Researcher: The target is an iron chaperone from Enterococcus.

Target sequence: MDAYLHAQPLARQEILTKVRQLIRQGAPEAIEKISYGMPTFWQGENVVHFANFKHHLGFYPTPEAISHFANQLTDYKTSKGAVQFPYSQAIPYELIGDITRWKVAQMEKK

Starting nanobody, numbered sequentially like the target: EVQLVESGGGLVQAGGSLRLSCVASGITIKDNLVAWYRQPPGNERDWVATIVDDDTMYADSVKGRFTVSRDNAKNTLYLQMNSLEPEDTATYYCWDAFNKIWGQGTLVTVSS

Co-folded model of the target and the binder:
Amino acid sequence: MDAYLHAQPLARQEILTKVRQLIRQGAPEAIEKISYGMPTFWQGENVVHFANFKHHLGFYPTPEAISHFANQLTDYKTSKGAVQFPYSQAIPYELIGDITRWKVAQMEKK
Amino acid sequence: EVQLVESGGGLVQAGGSLRLSCVASGITIKDNLVAWYRQPPGNERDWVATIVDDDTMYADSVKGRFTVSRDNAKNTLYLQMNSLEPEDTATYYCWDAFNKIWGQGTLVTVSS
Repeated sequence: MDAYLHAQPLARQEILTKVRQLIRQGAPEAIEKISYGMPTFWQGENVVHFANFKHHLGFYPTPEAISHFANQLTDYKTSKGAVQFPYSQAIPYELIGDITRWKVAQMEKK
Repeated sequence: EVQLVESGGGLVQAGGSLRLSCVASGITIKDNLVAWYRQPPGNERDWVATIVDDDTMYADSVKGRFTVSRDNAKNTLYLQMNSLEPEDTATYYCWDAFNKIWGQGTLVTVSS
């Protein structure tokens, strides 16, 4: 996790560090690792992933989370298990946290 | 049934090029997070490249030499490998993260 963040452009490191912190707060028992080349939070299975791109933050909370939060994601480009948060807009830190907490709650109901 | 079938591996000289293909059935590649991995002889599988939507990511060891792409009409993932080195010798696999499915692998051998 740390090596990935430190390899990113300085202009993006503050945003990515805040995203990491909010996901960690939403998944306090998750282990940080790298999967598929991306920062990943893992708690018995993958909770969420995120990645820096030139013009957007990629967030990958898996398909069930995208479906559940669809009404709050209408302003963003989404696909089956992914959402793009463009850096031209404010990053929705509270929404990222909400999605993460929801994912953890679903995993704990198993 | 979801299946991923790799092809395009073979023997190539150092400095050469190969293009690998991964044909999917039972899923639509453009809707998924799909990755290339490789397993060198006697080693574990290592991540190589990822494509999700129009976004691509590469391992540092292959940046500038390998390109991942897809053809949505053929439901096929590609890995273009240029400037191949003996260290690129491995069995190459495609992986679909959302369905958690591996392909069978295709062997690439790079000779010096």

Modeller: All structures and effects on binding here are computed predictions, not measurements.

Researcher: Is D31G something I'd regret ordering?

Modeller: No, it improves predicted binding. The binder's Asp31, in CDR1, only grazes target Lys80, and glycine lies lightly against the target's Ser79, Lys80 and Gly81. The gains come elsewhere in the binder: Asn32 now hydrogen-bonds to Lys80, and Phe98 rests against it. Removing the side chain may let CDR1 settle around that lysine. This mutant becomes the working design.

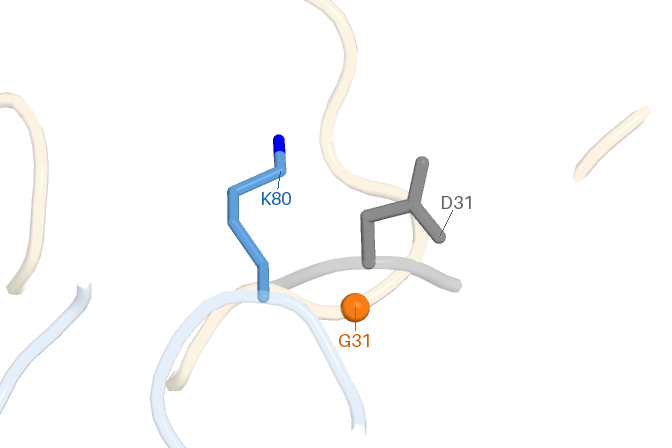
D31G beside target Lys80, with the old side chain in gray, the new one in orange and target residues in blue. Here and below, any dashes link polar atoms that lie close in one sampled model; the text counts only contacts that most of the models share.

Researcher: Weaker or stronger: the binder with M57Q?

Modeller: Neither, in the prediction. Met57, in the binder's CDR2, lies against target Met38 and Phe53, while glutamine keeps only Met38. The Phe53 contact seems dispensable from this position. The working design keeps methionine.

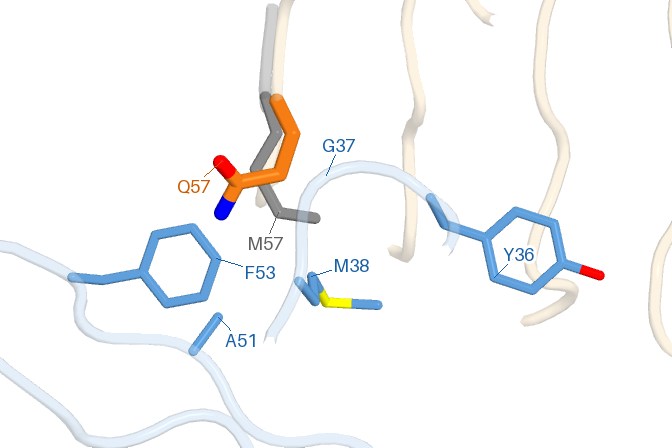
M57Q with target Tyr36, Met38 and Phe53.

Researcher: Evaluate the effect of D54E/D55H on affinity.

Modeller: Predicted affinity increases. In CDR2, Asp54 has no stable partner, whereas the longer glutamate reaches a hydrogen bond with target Gln84. His55 does what Asp55 did, touching target Phe53 and hydrogen-bonding to target His56, though its ring may suit those aromatic neighbours better. This mutant alone can't divide the credit. Both replacements enter the working design.

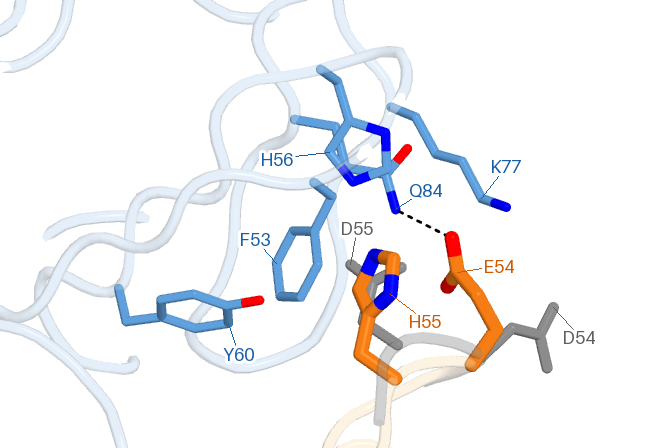
D54E/D55H with target Phe53, His56 and Gln84.

Researcher: If K30R/K100Q were made, would binding suffer?

Modeller: Yes, predicted binding suffers badly. The backbone of Lys30, in CDR1, hydrogen-bonds to target Lys80, but Arg30 only brushes it. In CDR3, Lys100 forms a salt bridge with target Glu45, which neutral glutamine can merely touch. The binder's Phe98 also loses Lys80. The missing charge pair is a plausible cause, though either replacement could contribute.

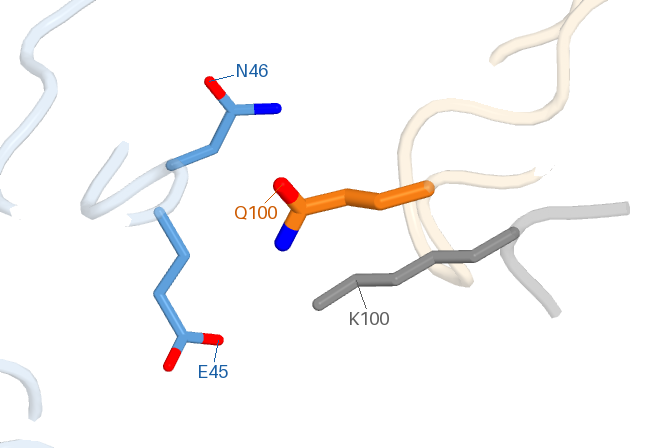
K100Q with target Glu45 and Asn46.

Researcher: Is L33F predicted to strengthen or weaken binding?

Modeller: To weaken it. Leu33, in CDR1, sits against target Tyr36, and phenylalanine extends to Met38 and Tyr60 as well. Yet the binder's Lys30 loses its backbone hydrogen bond to target Lys80. The larger ring may make its extra contacts at the cost of shifting CDR1. Leucine stays.

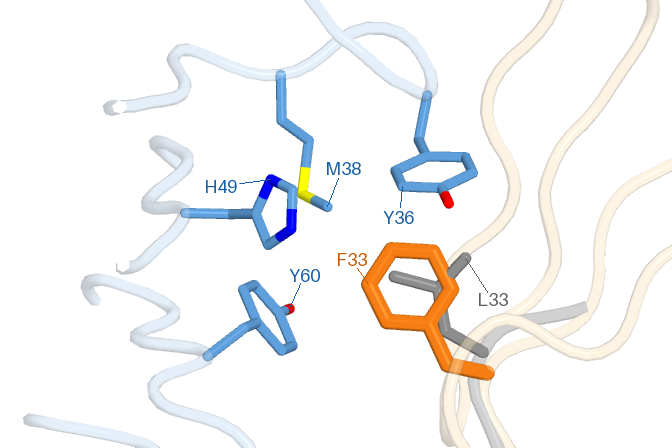
L33F with target Tyr36, Met38 and Tyr60.

Researcher: Would swapping the working design for the H55D mutant improve our hit?

Modeller: No, it's a predicted setback. The restored aspartate still touches target Phe53 and hydrogen-bonds to His56, and the binder's Glu54 even gains a salt bridge with target Lys77, so the contacts don't explain the decline. The reversal does show that His55 contributes in its own right alongside Glu54.

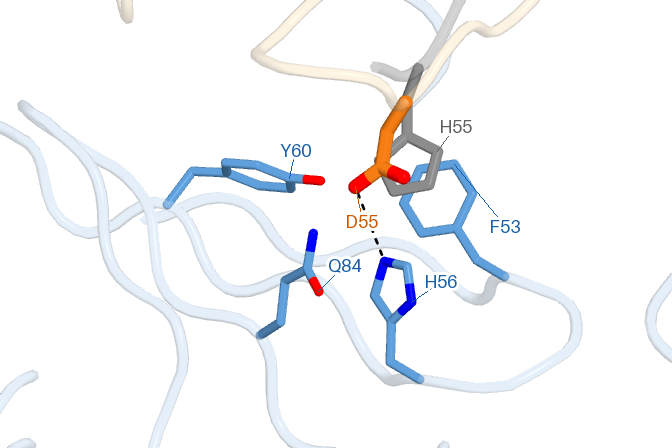
H55D with target Phe53 and His56.

Researcher: Would I regret ordering H55V?

Modeller: Probably, as predicted binding gets worse. Valine keeps the contact with target Phe53 but cannot hydrogen-bond to His56. Since aspartate makes that bond and also falls short, I infer that histidine's advantage lies in combining a polar group with a ring. His55 stays.

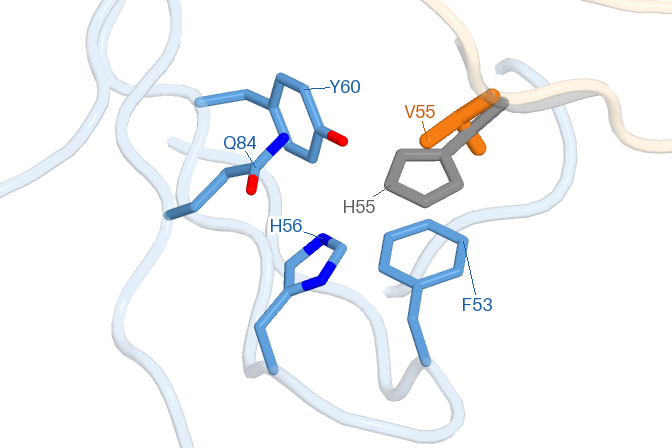
H55V with target Phe53 and His56.

Researcher: Is the binder weaker or stronger with G31D?

Modeller: Weaker, by prediction. Where glycine lightly skirts the target loop, aspartate presses against Lys80, and three binder residues lose hydrogen bonds to that lysine: Thr28 and Lys30 through their backbones, and Asn32. An acid beside a lysine looks attractive, but here it appears to disturb the loop's fit. We keep Gly31.

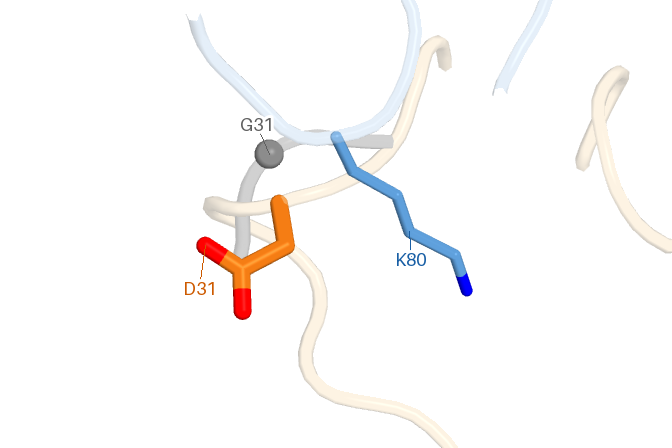
G31D with target Lys80.

Researcher: How does F98D/K100E affect affinity?

Modeller: Computed affinity decreases. In CDR3, Phe98 covers target Pro63, Lys80 and Gly81, while aspartate retains only Pro63. Glu100 loses the salt bridge to target Glu45, whose charge it now shares. The binder's Thr28, Lys30 and Asn32 all release Lys80, and new bonds, including one from binder Asn99 to Lys80, don't compensate. I can't apportion the loss between the replacements, and neither is kept.

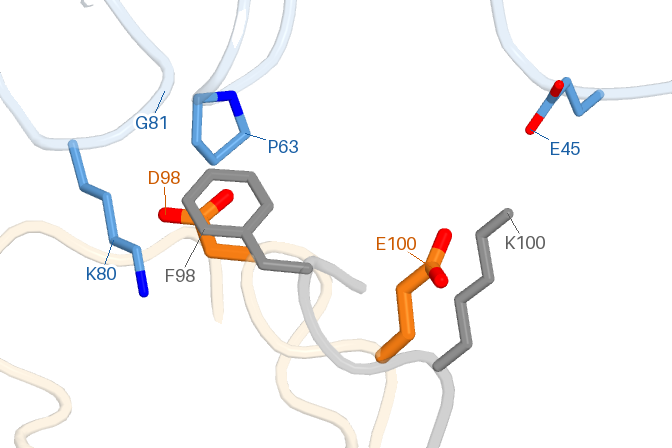
F98D/K100E with target Glu45, Pro63, Lys80 and Gly81.

Researcher: Would binding suffer with F98M?

Modeller: Yes, it's expected to. Methionine holds on to target Pro63 but gives up Lys80 and Gly81, and the binder's Lys30 loses its backbone bond to Lys80. Being hydrophobic apparently isn't enough: a broad, flat ring seems better able to span this patch. The working design is unchanged.

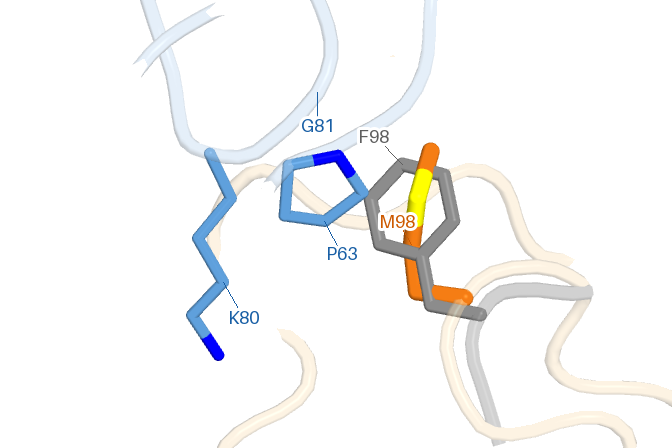
F98M with target Pro63, Lys80 and Gly81.

Researcher: Should G31A/E54Y strengthen or weaken binding?

Modeller: It's predicted to weaken it greatly. Ala31 still grazes target Ser79 and Lys80 but no longer Gly81, and Tyr54 finds no lasting partner in place of glutamate's bond to target Gln84. The binder's Thr28, Lys30 and Asn32 again lose their bonds to Lys80, although its Asn99 gains one. The resemblance to G31D suggests that even a methyl group may be unwelcome at 31, but Tyr54 could share the blame.

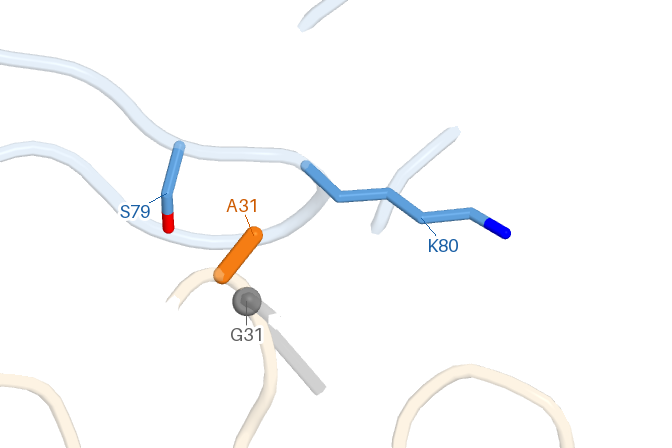
G31A with target Ser79 and Lys80.

Researcher: Would moving to the K100G mutant improve our hit?

Modeller: No, the prediction is a large setback. Glycine removes the salt bridge to target Glu45 and offers no steady contact instead. The binder's Phe98 also slips off target Lys80, and a new pairing of binder Glu54 with target Lys77 doesn't rescue it. Glycine may loosen CDR3 too, but every mutant lacking Lys100 has fared worse, which points to the charge pair. Lysine stays.

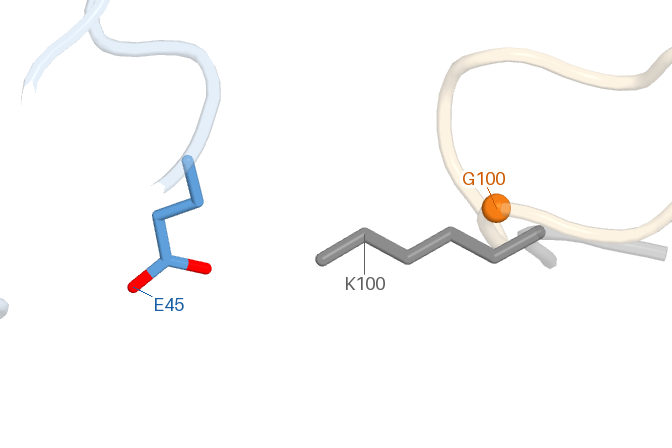
K100G with target Glu45.

Researcher: Is N32T/D53G an order I'd regret?

Modeller: Probably, since modelled binding worsens. Asn32, in CDR1, lies against target Lys80 and hydrogen-bonds to it, while Asp53, in CDR2, hydrogen-bonds to target Ser79. Neither threonine nor glycine keeps a stable contact. The binder's Thr28, Lys30 and Phe98 lose Lys80 too, though its Asn99 picks it up. Two holds on the same target loop go at once, so I can't say which matters more. Both original residues stay.

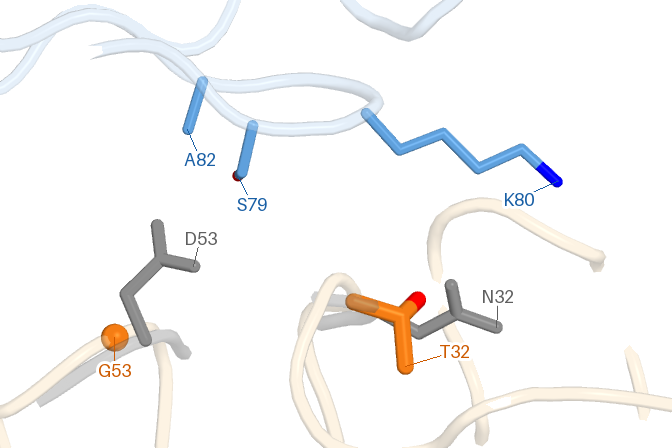
N32T/D53G with target Ser79, Lys80 and Ala82.

Researcher: Weaker or stronger with N32D?

Modeller: Neither is predicted. Aspartate has nearly asparagine's shape and stays against target Lys80, turning the hydrogen bond into a salt bridge. The cost of stripping water from a charged group may offset the added attraction. The working design retains Asn32.

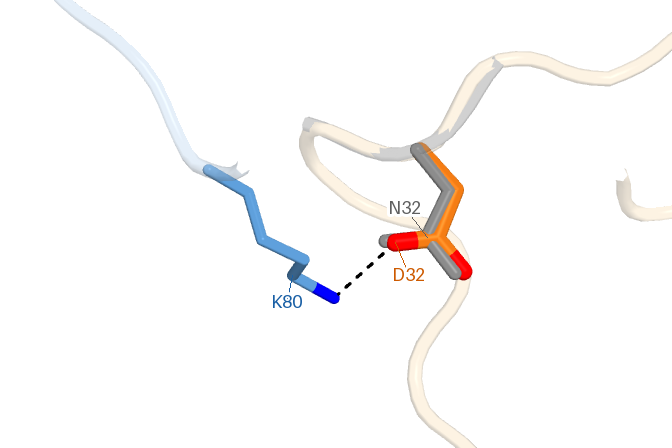
N32D with target Lys80.

Researcher: Evaluate L33I for its effect on affinity.

Modeller: Predicted affinity falls. Isoleucine keeps target Tyr36 and adds Tyr60, but target Lys80 loses both the backbone bond from binder Lys30 and its contact with binder Phe98. As with phenylalanine, a gain nearby accompanies a loss at Lys80, suggesting that leucine's particular shape helps position CDR1. We keep it.

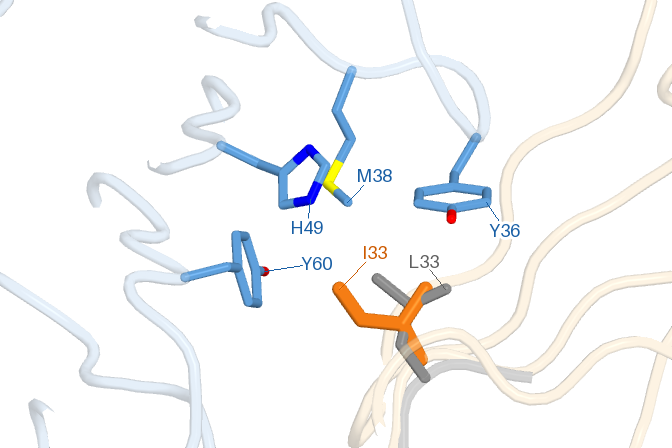
L33I with target Tyr36, Met38 and Tyr60.

Researcher: If T28S were made, would binding suffer?

Modeller: No, it's expected to hold steady. This CDR1 residue bonds to target Lys80 through its backbone, which serine does too, so threonine's methyl group seems unimportant. With nothing gained, Thr28 stays.

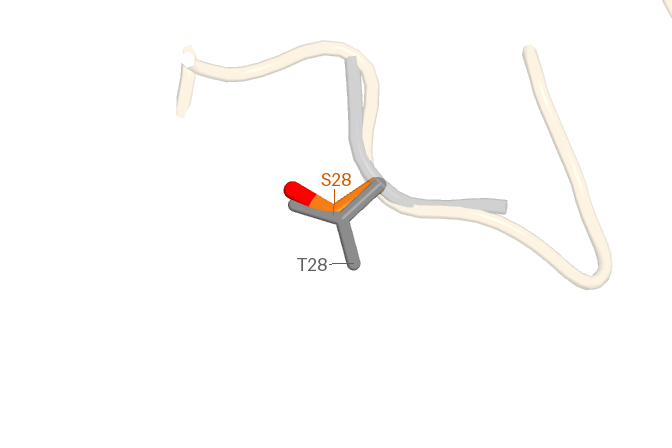
T28S, with no target residue near enough to be drawn.

Researcher: Is F98Y predicted to strengthen or weaken binding?

Modeller: To strengthen it. Tyrosine covers the same target residues as phenylalanine: Pro63, Lys80 and Gly81. It preserves the ring that methionine and aspartate lack, and its hydroxyl may suit a partly polar surface, but no new contact accounts for the gain. Tyr98 joins the working design.

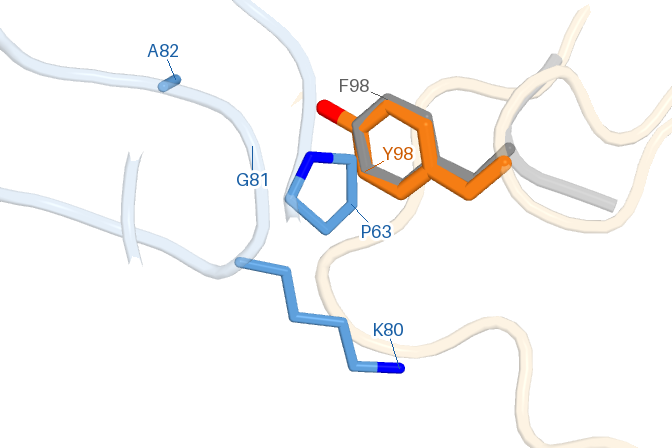
F98Y with target Pro63, Lys80, Gly81 and Ala82.

Researcher: Which design is best overall?

Modeller: The one carrying D31G/D54E/D55H/F98Y. It is predicted to bind far better than the starting nanobody, and its interface is modelled with confidence.

Final sequence: EVQLVESGGGLVQAGGSLRLSCVASGITIKGNLVAWYRQPPGNERDWVATIVDEHTMYADSVKGRFTVSRDNAKNTLYLQMNSLEPEDTATYYCWDAYNKIWGQGTLVTVSS

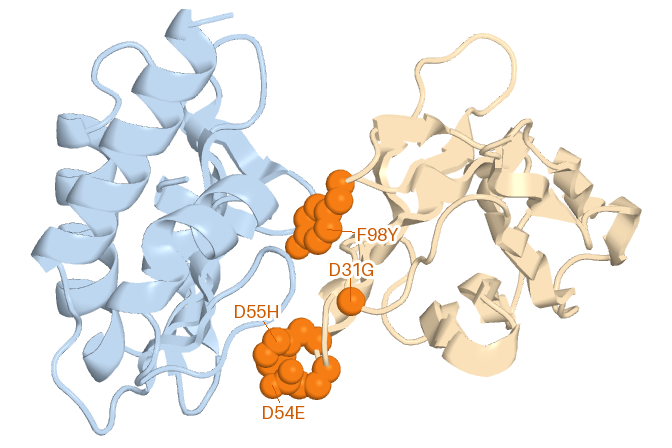
The final complex, with the target in pale blue, the binder in pale orange and side chains that differ from the start as orange spheres.

Researcher: What does this target want from a binder?

Modeller: The predictions favor a close fit around two of its residues. Target Tyr36 is surrounded by the binder's Leu33, Tyr37, Trp47, Thr50, Trp95 and Ala97. Of those, only Leu33 is varied here, and leucine beats both alternatives. Target Lys80 is held by the backbones of binder residues 28 and 30 and by asparagine or aspartate at 32, with glycine preferred at 31. An aromatic ring at binder position 98, ideally tyrosine, covers that lysine along with target Pro63 and Gly81.

Elsewhere, they favor binder Lys100 opposite target Glu45, and binder His55 against target Phe53 and His56. The binder's Asp53 and Glu54 supply hydrogen bonds to target Ser79 and Gln84, though their individual worth isn't isolated. Binder position 28 tolerates serine, and 57 glutamine.

The predictions argue against removing the positive charge at 100, losing the ring at 55 or 98, or adding a side chain at 31. They also discourage gaining contacts at the expense of the hydrogen bonds to target Lys80.